The target is a STAS domain-containing protein from Ignavibacteria. Its site is a mostly helical surface where hydrophobic side chains lie beside several glutamates.

Target sequence: MSEDFTIISELNNNILVLKTNGYINNTGGEKIAQEFSKHQDSVKKVVIDLEKSNVVNSIGISYLLEIVESLNESGGKLFFTNLDPTIEKTFQIMGIFQFAEKTDSIDSVVG

Starting nanobody binder: QVQLQESGGGLVQAGGSLRLSCAASGNTSRILVMGWYRQAPGKEREFVAAIILGVYEEYADSVKGRFTISRDNAKNTVYLQMNSLKPEDTAVYYCASRFRKYWGQGTQVTVSS

The two are predicted to dock like this:
Amino acid sequence: MSEDFTIISELNNNILVLKTNGYINNTGGEKIAQEFSKHQDSVKKVVIDLEKSNVVNSIGISYLLEIVESLNESGGKLFFTNLDPTIEKTFQIMGIFQFAEKTDSIDSVVG
Amino acid sequence: QVQLQESGGGLVQAGGSLRLSCAASGNTSRILVMGWYRQAPGKEREFVAAIILGVYEEYADSVKGRFTISRDNAKNTVYLQMNSLKPEDTAVYYCASRFRKYWGQGTQVTVSS
Repeated sequence: MSEDFTIISELNNNILVLKTNGYINNTGGEKIAQEFSKHQDSVKKVVIDLEKSNVVNSIGISYLLEIVESLNESGGKLFFTNLDPTIEKTFQIMGIFQFAEKTDSIDSVVG
Repeated sequence: QVQLQESGGGLVQAGGSLRLSCAASGNTSRILVMGWYRQAPGKEREFVAAIILGVYEEYADSVKGRFTISRDNAKNTVYLQMNSLKPEDTAVYYCASRFRKYWGQGTQVTVSS
């Protein structure tokens, strides 16, 4: 299993789209957080596309929650899309969807 | 804005225990992750422990089994119980969010042999 984590970021109408590829652990979570930090003062909506990230751990999740904190503090929102069913269940059990939204597609947020 | 204040540091003999506290104030209803970090002289700041969504705990390998993080939901206060302390635990301990956006001033822990 590859340890290479990659992220493609796109900025559409002040909405940041992050397409991740790989394991969202300490390394992956940190890279997501670093990419978000480049935009955090200028965006209010972030969509994380998890199509190619089908495994998370609690440390990786903690980075995602800190992005949620930052966005909620500024009146923004974090969205997740294309979640593997196992990740979706994990997020549901942990209560993450009380603080971030699940969306059917990137287009539903970007329009 | 969130303000964090650590307390509970001090001088303790090896094998002893200390309990650190981190009191959060301000707009605290949005804090989902709180953590403890430490920095020894001449070293980079390192992760110690985090509490996630008030209940899920993570620890650095070097402290697992000896340190326990917890949260008092009523007081917006996070604790770090440090048992079986070793001289290598000597450091300034910081409470922070994982993004390091909000940091306390630090509390010194000194473990003597």

Residues are numbered sequentially along each chain, without an antibody numbering scheme. All structures and binding outcomes here are computed predictions, not measurements.

Problem 1. Binder R30 touches target N72, I52 meets target S58 and S62, and E58 hydrogen-bonds to target S58. Binder F99 rests against target A33, F36, E66 and I67. What does R30F+I52F+E58A+F99G do?

Solution. It is predicted to be strongly advantageous and becomes the baseline, the design on which further trials build. In CDR2, F52 additionally reaches target I61, L65 and M94. Framework Y37 gains a hydrogen bond to target E66, and framework F47 meets target Y63. Greater hydrophobic burial probably helps, although no single substitution can be credited.

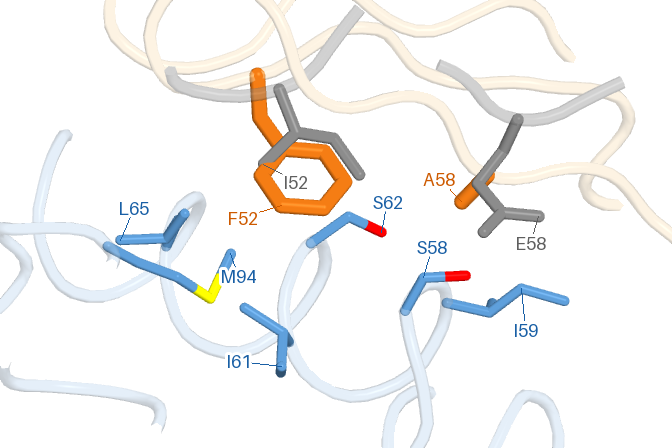
I52F+E58A near target S58, I61, L65 and M94, with old side chains gray, new ones orange and target residues blue. Only one of the repeated predictions is pictured each time, with dashes for its possible hydrogen bonds; some don't hold up in repeat predictions, and the text doesn't count them.

Problem 2. Binder V33 touches target L65 and E66, Y56 touches target M94, and A58 meets target S58 and I59, which Y59 grazes. How does V33I+Y56F+A58D+Y59L fare?

Solution. This trial is predicted to destabilize the complex greatly. Binder D58 hydrogen-bonds to target S58 but leaves I59, and both framework contacts disappear. A carboxylate may suit that hydrophobic neighbor poorly.

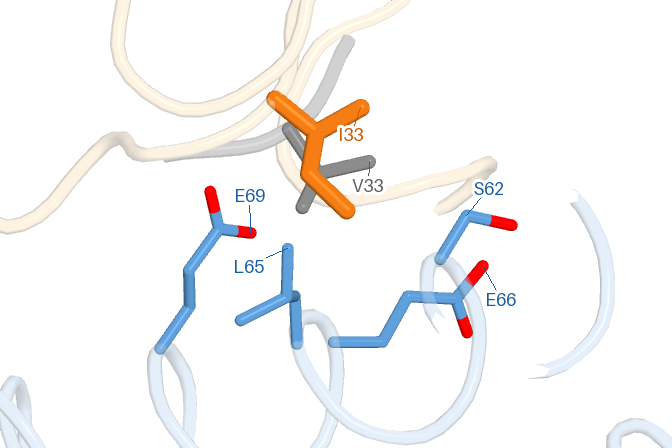
V33I beside target S62, L65, E66 and E69.

Problem 3. Binder L32 touches target V68, E69 and F99, V33 meets target L65 and E66, Y56 meets target M94, and Y102 hydrogen-bonds to target E73. What follows from L32V+V33E+Y56W+Y102K?

Solution. The set is predicted to be severely damaging. No reliable binding arrangement emerges, so the new contacts are unknown. Binder E33 could be repelled by the target's nearby glutamates.

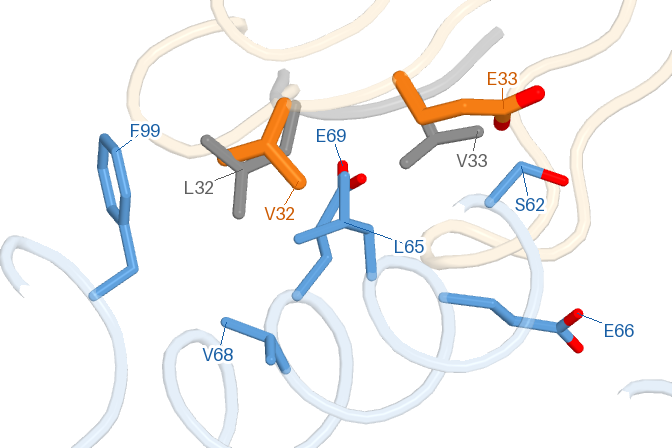
L32V+V33E near target L65, E66, E69 and F99.

Problem 4. Binder F30 has no consistent partner, A50 grazes target S62, F52 covers the patch around target I61 and L65, and R100 forms a salt bridge with target E66. What does F30Y+A50P+F52N+R100D do?

Solution. It is predicted to destabilize the complex sharply, and the binder's placement is uncertain. Possible causes include losing the aromatic ring, constraining the backbone with proline and reversing a charge.

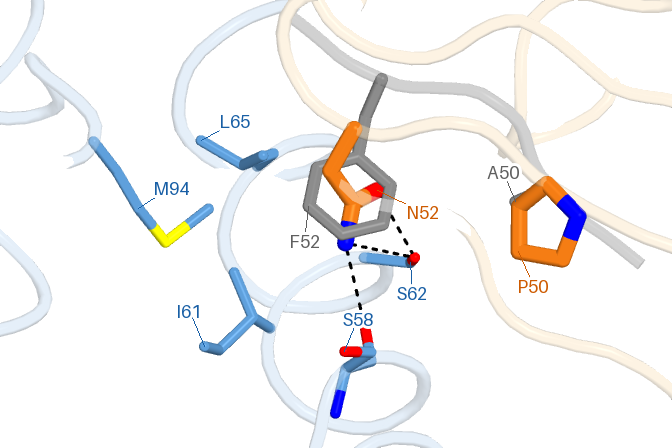
A50P+F52N near target I61, S62, L65 and M94.

Problem 5. Binder A50 grazes target S62, Y56 touches target M94, and R100 pairs with target E66. How does A50T+Y56V+R100M compare with the baseline?

Solution. It is predicted to be damaging. Binder T50 and V56 keep the same partners, M100 lies against target E69 and E73, and R98 takes over the salt bridge to target E66. Losing the binder's Y37 and F47 contacts may outweigh that compensation.

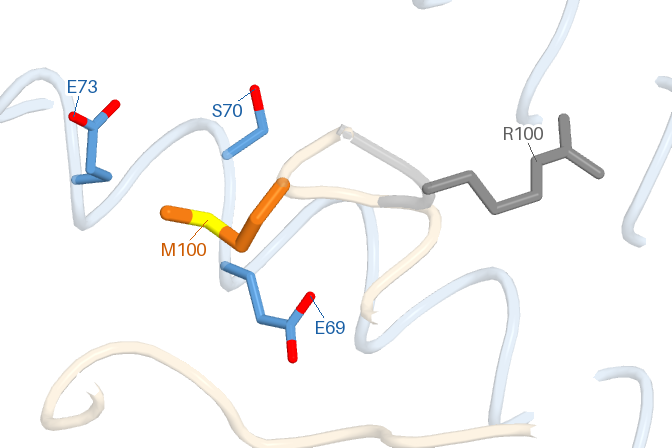
R100M near target E69, S70 and E73, with the old binder overlaid on the new pose.

Problem 6. Binder T28 has no consistent partner, A58 meets target S58 and I59, R98 contacts target E69 and pairs with E73, and G99 skims target E66, E69 and S70. What is expected of T28I+A58F+R98G+G99L?

Solution. The combination is predicted to be very damaging. Binder L99 reaches target F36 and I67, while F58 occupies the patch that F52 covers in the baseline. The added bulk plausibly disturbs the fit despite creating contacts.

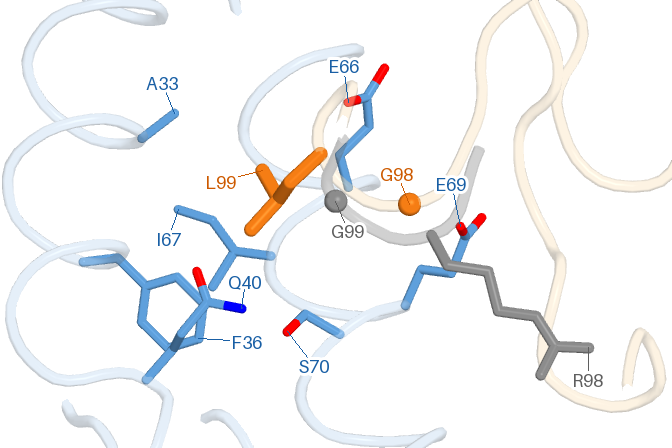
R98G+G99L near target F36, E66, I67 and E69.

Problem 7. Binder Y56 touches target M94, G99 skims target E66, E69 and S70, and Y102 hydrogen-bonds to target E73. What happens with Y56M+G99S+Y102R?

Solution. These substitutions are predicted to destabilize the complex considerably. Binder S99 gains a hydrogen bond to target E69, but R102 finds no lasting partner, both framework contacts vanish, and L32 leaves target V68. Even a small side chain at binder position 99 may shift the fit.

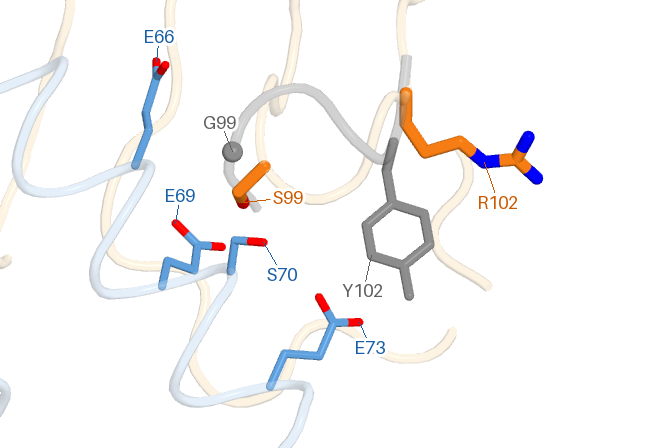
G99S+Y102R near target E66, E69, S70 and E73.

Problem 8. Binder L32 touches target V68, E69 and F99, while Y59 and K101 brush target I59 and E73, respectively. How does L32V+Y59K+K101G fare?

Solution. The trial is predicted to be damaging. Binder V32 keeps its backbone hydrogen bond to target E69 but loses V68, and binder F47 leaves target Y63. Valine may be too short for this spot.

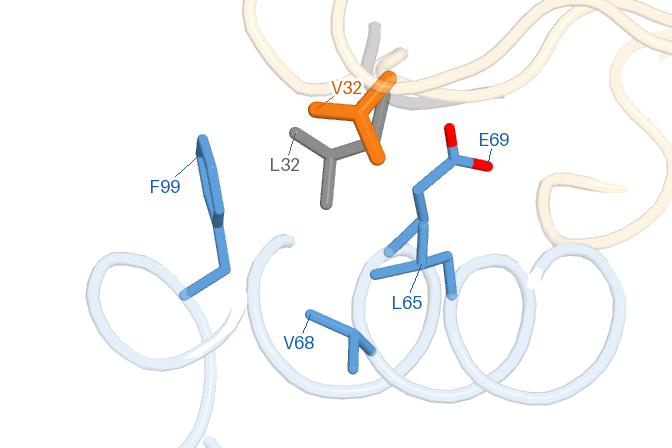
L32V beside target L65, V68, E69 and F99.

Problem 9. Binder A58 lies against target S58 and I59, and binder Y59 brushes the latter. What does A58Y+Y59M do?

Solution. The pair is predicted to be highly damaging. Binder Y58 touches only target I59, F52 loses target I61, and both framework contacts go. As in trial 6, a ring at binder position 58 seems too bulky.

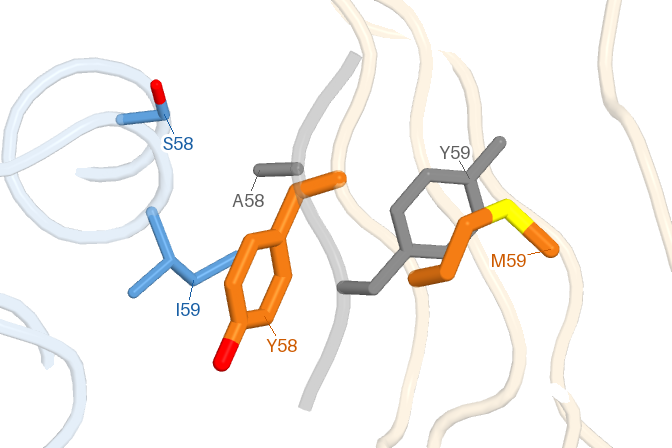
A58Y+Y59M beside target S58 and I59.

Problem 10. Binder F52 covers the patch around target I61 and L65, Y59 brushes target I59, and R100 and Y102 engage target E66 and E73. What follows from F52S+Y59S+R100E+Y102F?

Solution. It is predicted to destabilize the complex severely, with no dependable geometry to inspect. Serine probably cannot replace the ring's hydrophobic surface, and binder E100 adds negative charge near an acidic helix.

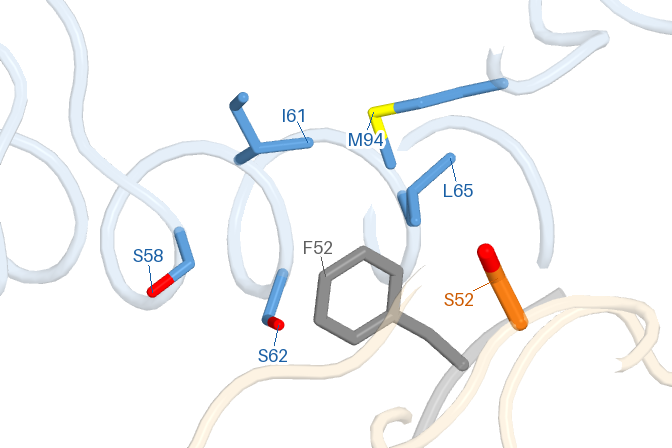
F52S near target S58, I61, S62, L65 and M94.

Problem 11. Binder I31 touches target E69, L32 meets target V68, E69 and F99, and L53 meets target L65, M94 and F99. How does I31V+L32V+L53M fare?

Solution. It is predicted to be strongly damaging. Binder V32 trades target V68 for L65, and M53 trades target M94 for G95. All three side chains remain hydrophobic, suggesting that shape matters too, though these modest shifts hardly explain so large an effect.

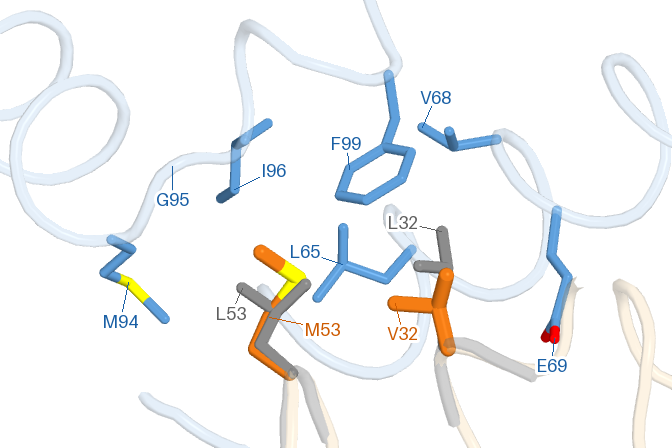
L32V+L53M near target L65, V68, M94, G95 and F99.

Problem 12. Binder A50 grazes target S62, Y56 touches target M94, and R100 pairs with target E66. What is expected of A50H+Y56Q+R100K?

Solution. This set is predicted to destabilize the complex greatly, and the binder cannot be placed reliably. Lysine preserves the charge, so crowding by H50 or losing the Y56 ring are tentative explanations.

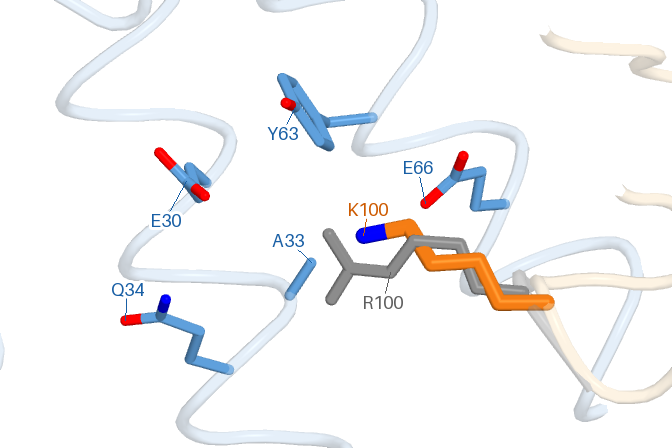
R100K near target E30, Y63 and E66.

Problem 13. Binder L32 and F52 cover hydrophobic spots around target V68 and I61, respectively, while G99 and K101 skim the target's glutamates. What does L32G+F52L+G99D+K101G do?

Solution. It is predicted to be severely damaging, and no trustworthy pose results. Shrinking two hydrophobic side chains while adding an acid near glutamates could account for this.

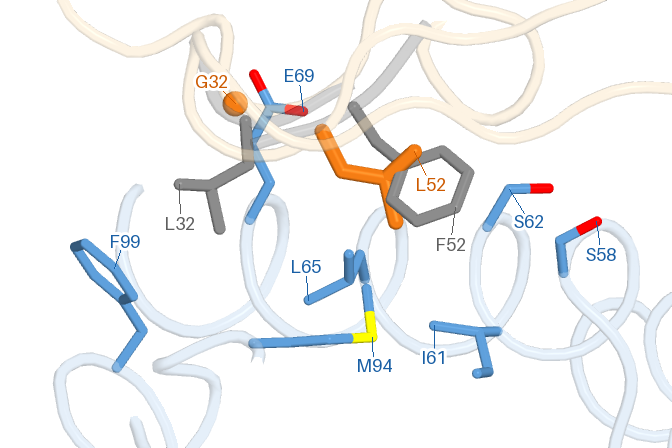
L32G+F52L near target I61, L65, M94 and F99.

Problem 14. Binder L32 touches target V68, E69 and F99. Binder R98 forms a salt bridge with target E73 and a backbone hydrogen bond to E69. How does L32I+R98G fare?

Solution. The pair is predicted to stabilize the complex and joins the baseline. Binder I32 keeps leucine's contacts and adds target L65, while G98 retains the backbone bond. Fuller packing may offset the lost salt bridge, but neither substitution is tested alone.

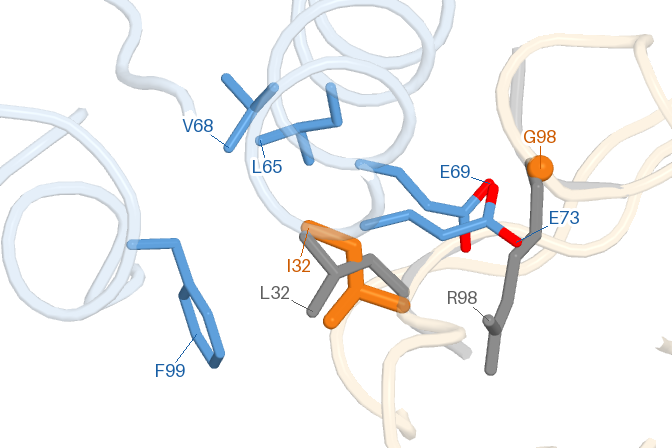
L32I+R98G near target L65, V68, E69 and E73.

Problem 15. Binder M34 has no consistent partner, R100 pairs with target E66, and Y102 hydrogen-bonds to target E73. What follows from M34I+R100N+Y102G?

Solution. The trial is predicted to be advantageous, and all three substitutions are carried forward. None of the new residues touches the target steadily, but the backbone of binder Q1 now hydrogen-bonds to target E73, and binder S97 bonds to target E69. Smaller CDR3 side chains may let these groups approach.

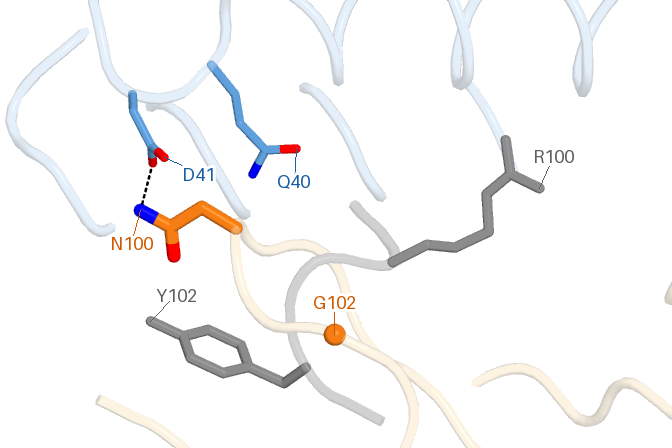
R100N+Y102G with target Q40 and D41, the old binder overlaid on the new pose.

Problem 16. Binder V33 touches target L65 and E66 and bonds to E69 through its backbone. Binder L53 meets target L65, M94, I96 and F99, and Y59 brushes target I59. What does V33Q+L53V+Y59T do?

Solution. It is predicted to destabilize the complex sharply, leaving the arrangement unresolved. A polar Q33 and a shorter V53 may cover target L65 poorly.

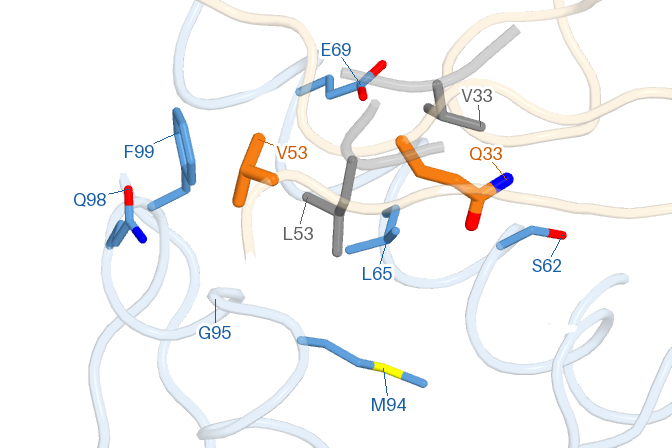
V33Q+L53V near target L65, E69, M94 and F99.

The best design comes from trial 15 and carries R30F+L32I+M34I+I52F+E58A+R98G+F99G+R100N+Y102G. Together these are predicted to be strongly advantageous over the start, with a confidently modelled interface.

Final sequence: QVQLQESGGGLVQAGGSLRLSCAASGNTSFIIVIGWYRQAPGKEREFVAAIFLGVYEAYADSVKGRFTISRDNAKNTVYLQMNSLKPEDTAVYYCASGGNKGWGQGTQVTVSS

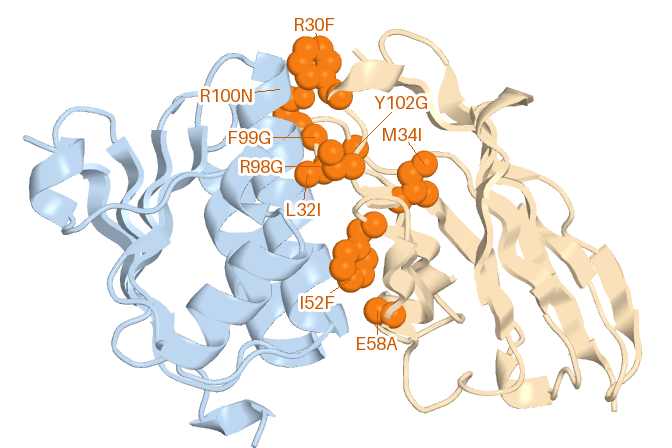
The final complex, with the target pale blue, the binder pale orange and side chains that differ from the start as orange spheres.

The predictions favor hydrophobic coverage of target I61, L65, V68, M94 and F99. The binder supplies it with isoleucine at 32, valine at 33, phenylalanine at 52, leucine at 53 and tyrosine at 56. Small residues, alanine at 58 and glycine at 99, appear to let framework Y37 and F47 reach target E66 and Y63.

Target E66, E69 and E73 are served by hydrogen bonds from binder Y37, S97 and backbone groups, so CDR3 salt bridges appear dispensable. Although every trial combines substitutions, the predictions argue against shortening binder residues 32, 52 or 53, adding bulk at 50, 58 or 99, and placing acidic side chains near the target's glutamates.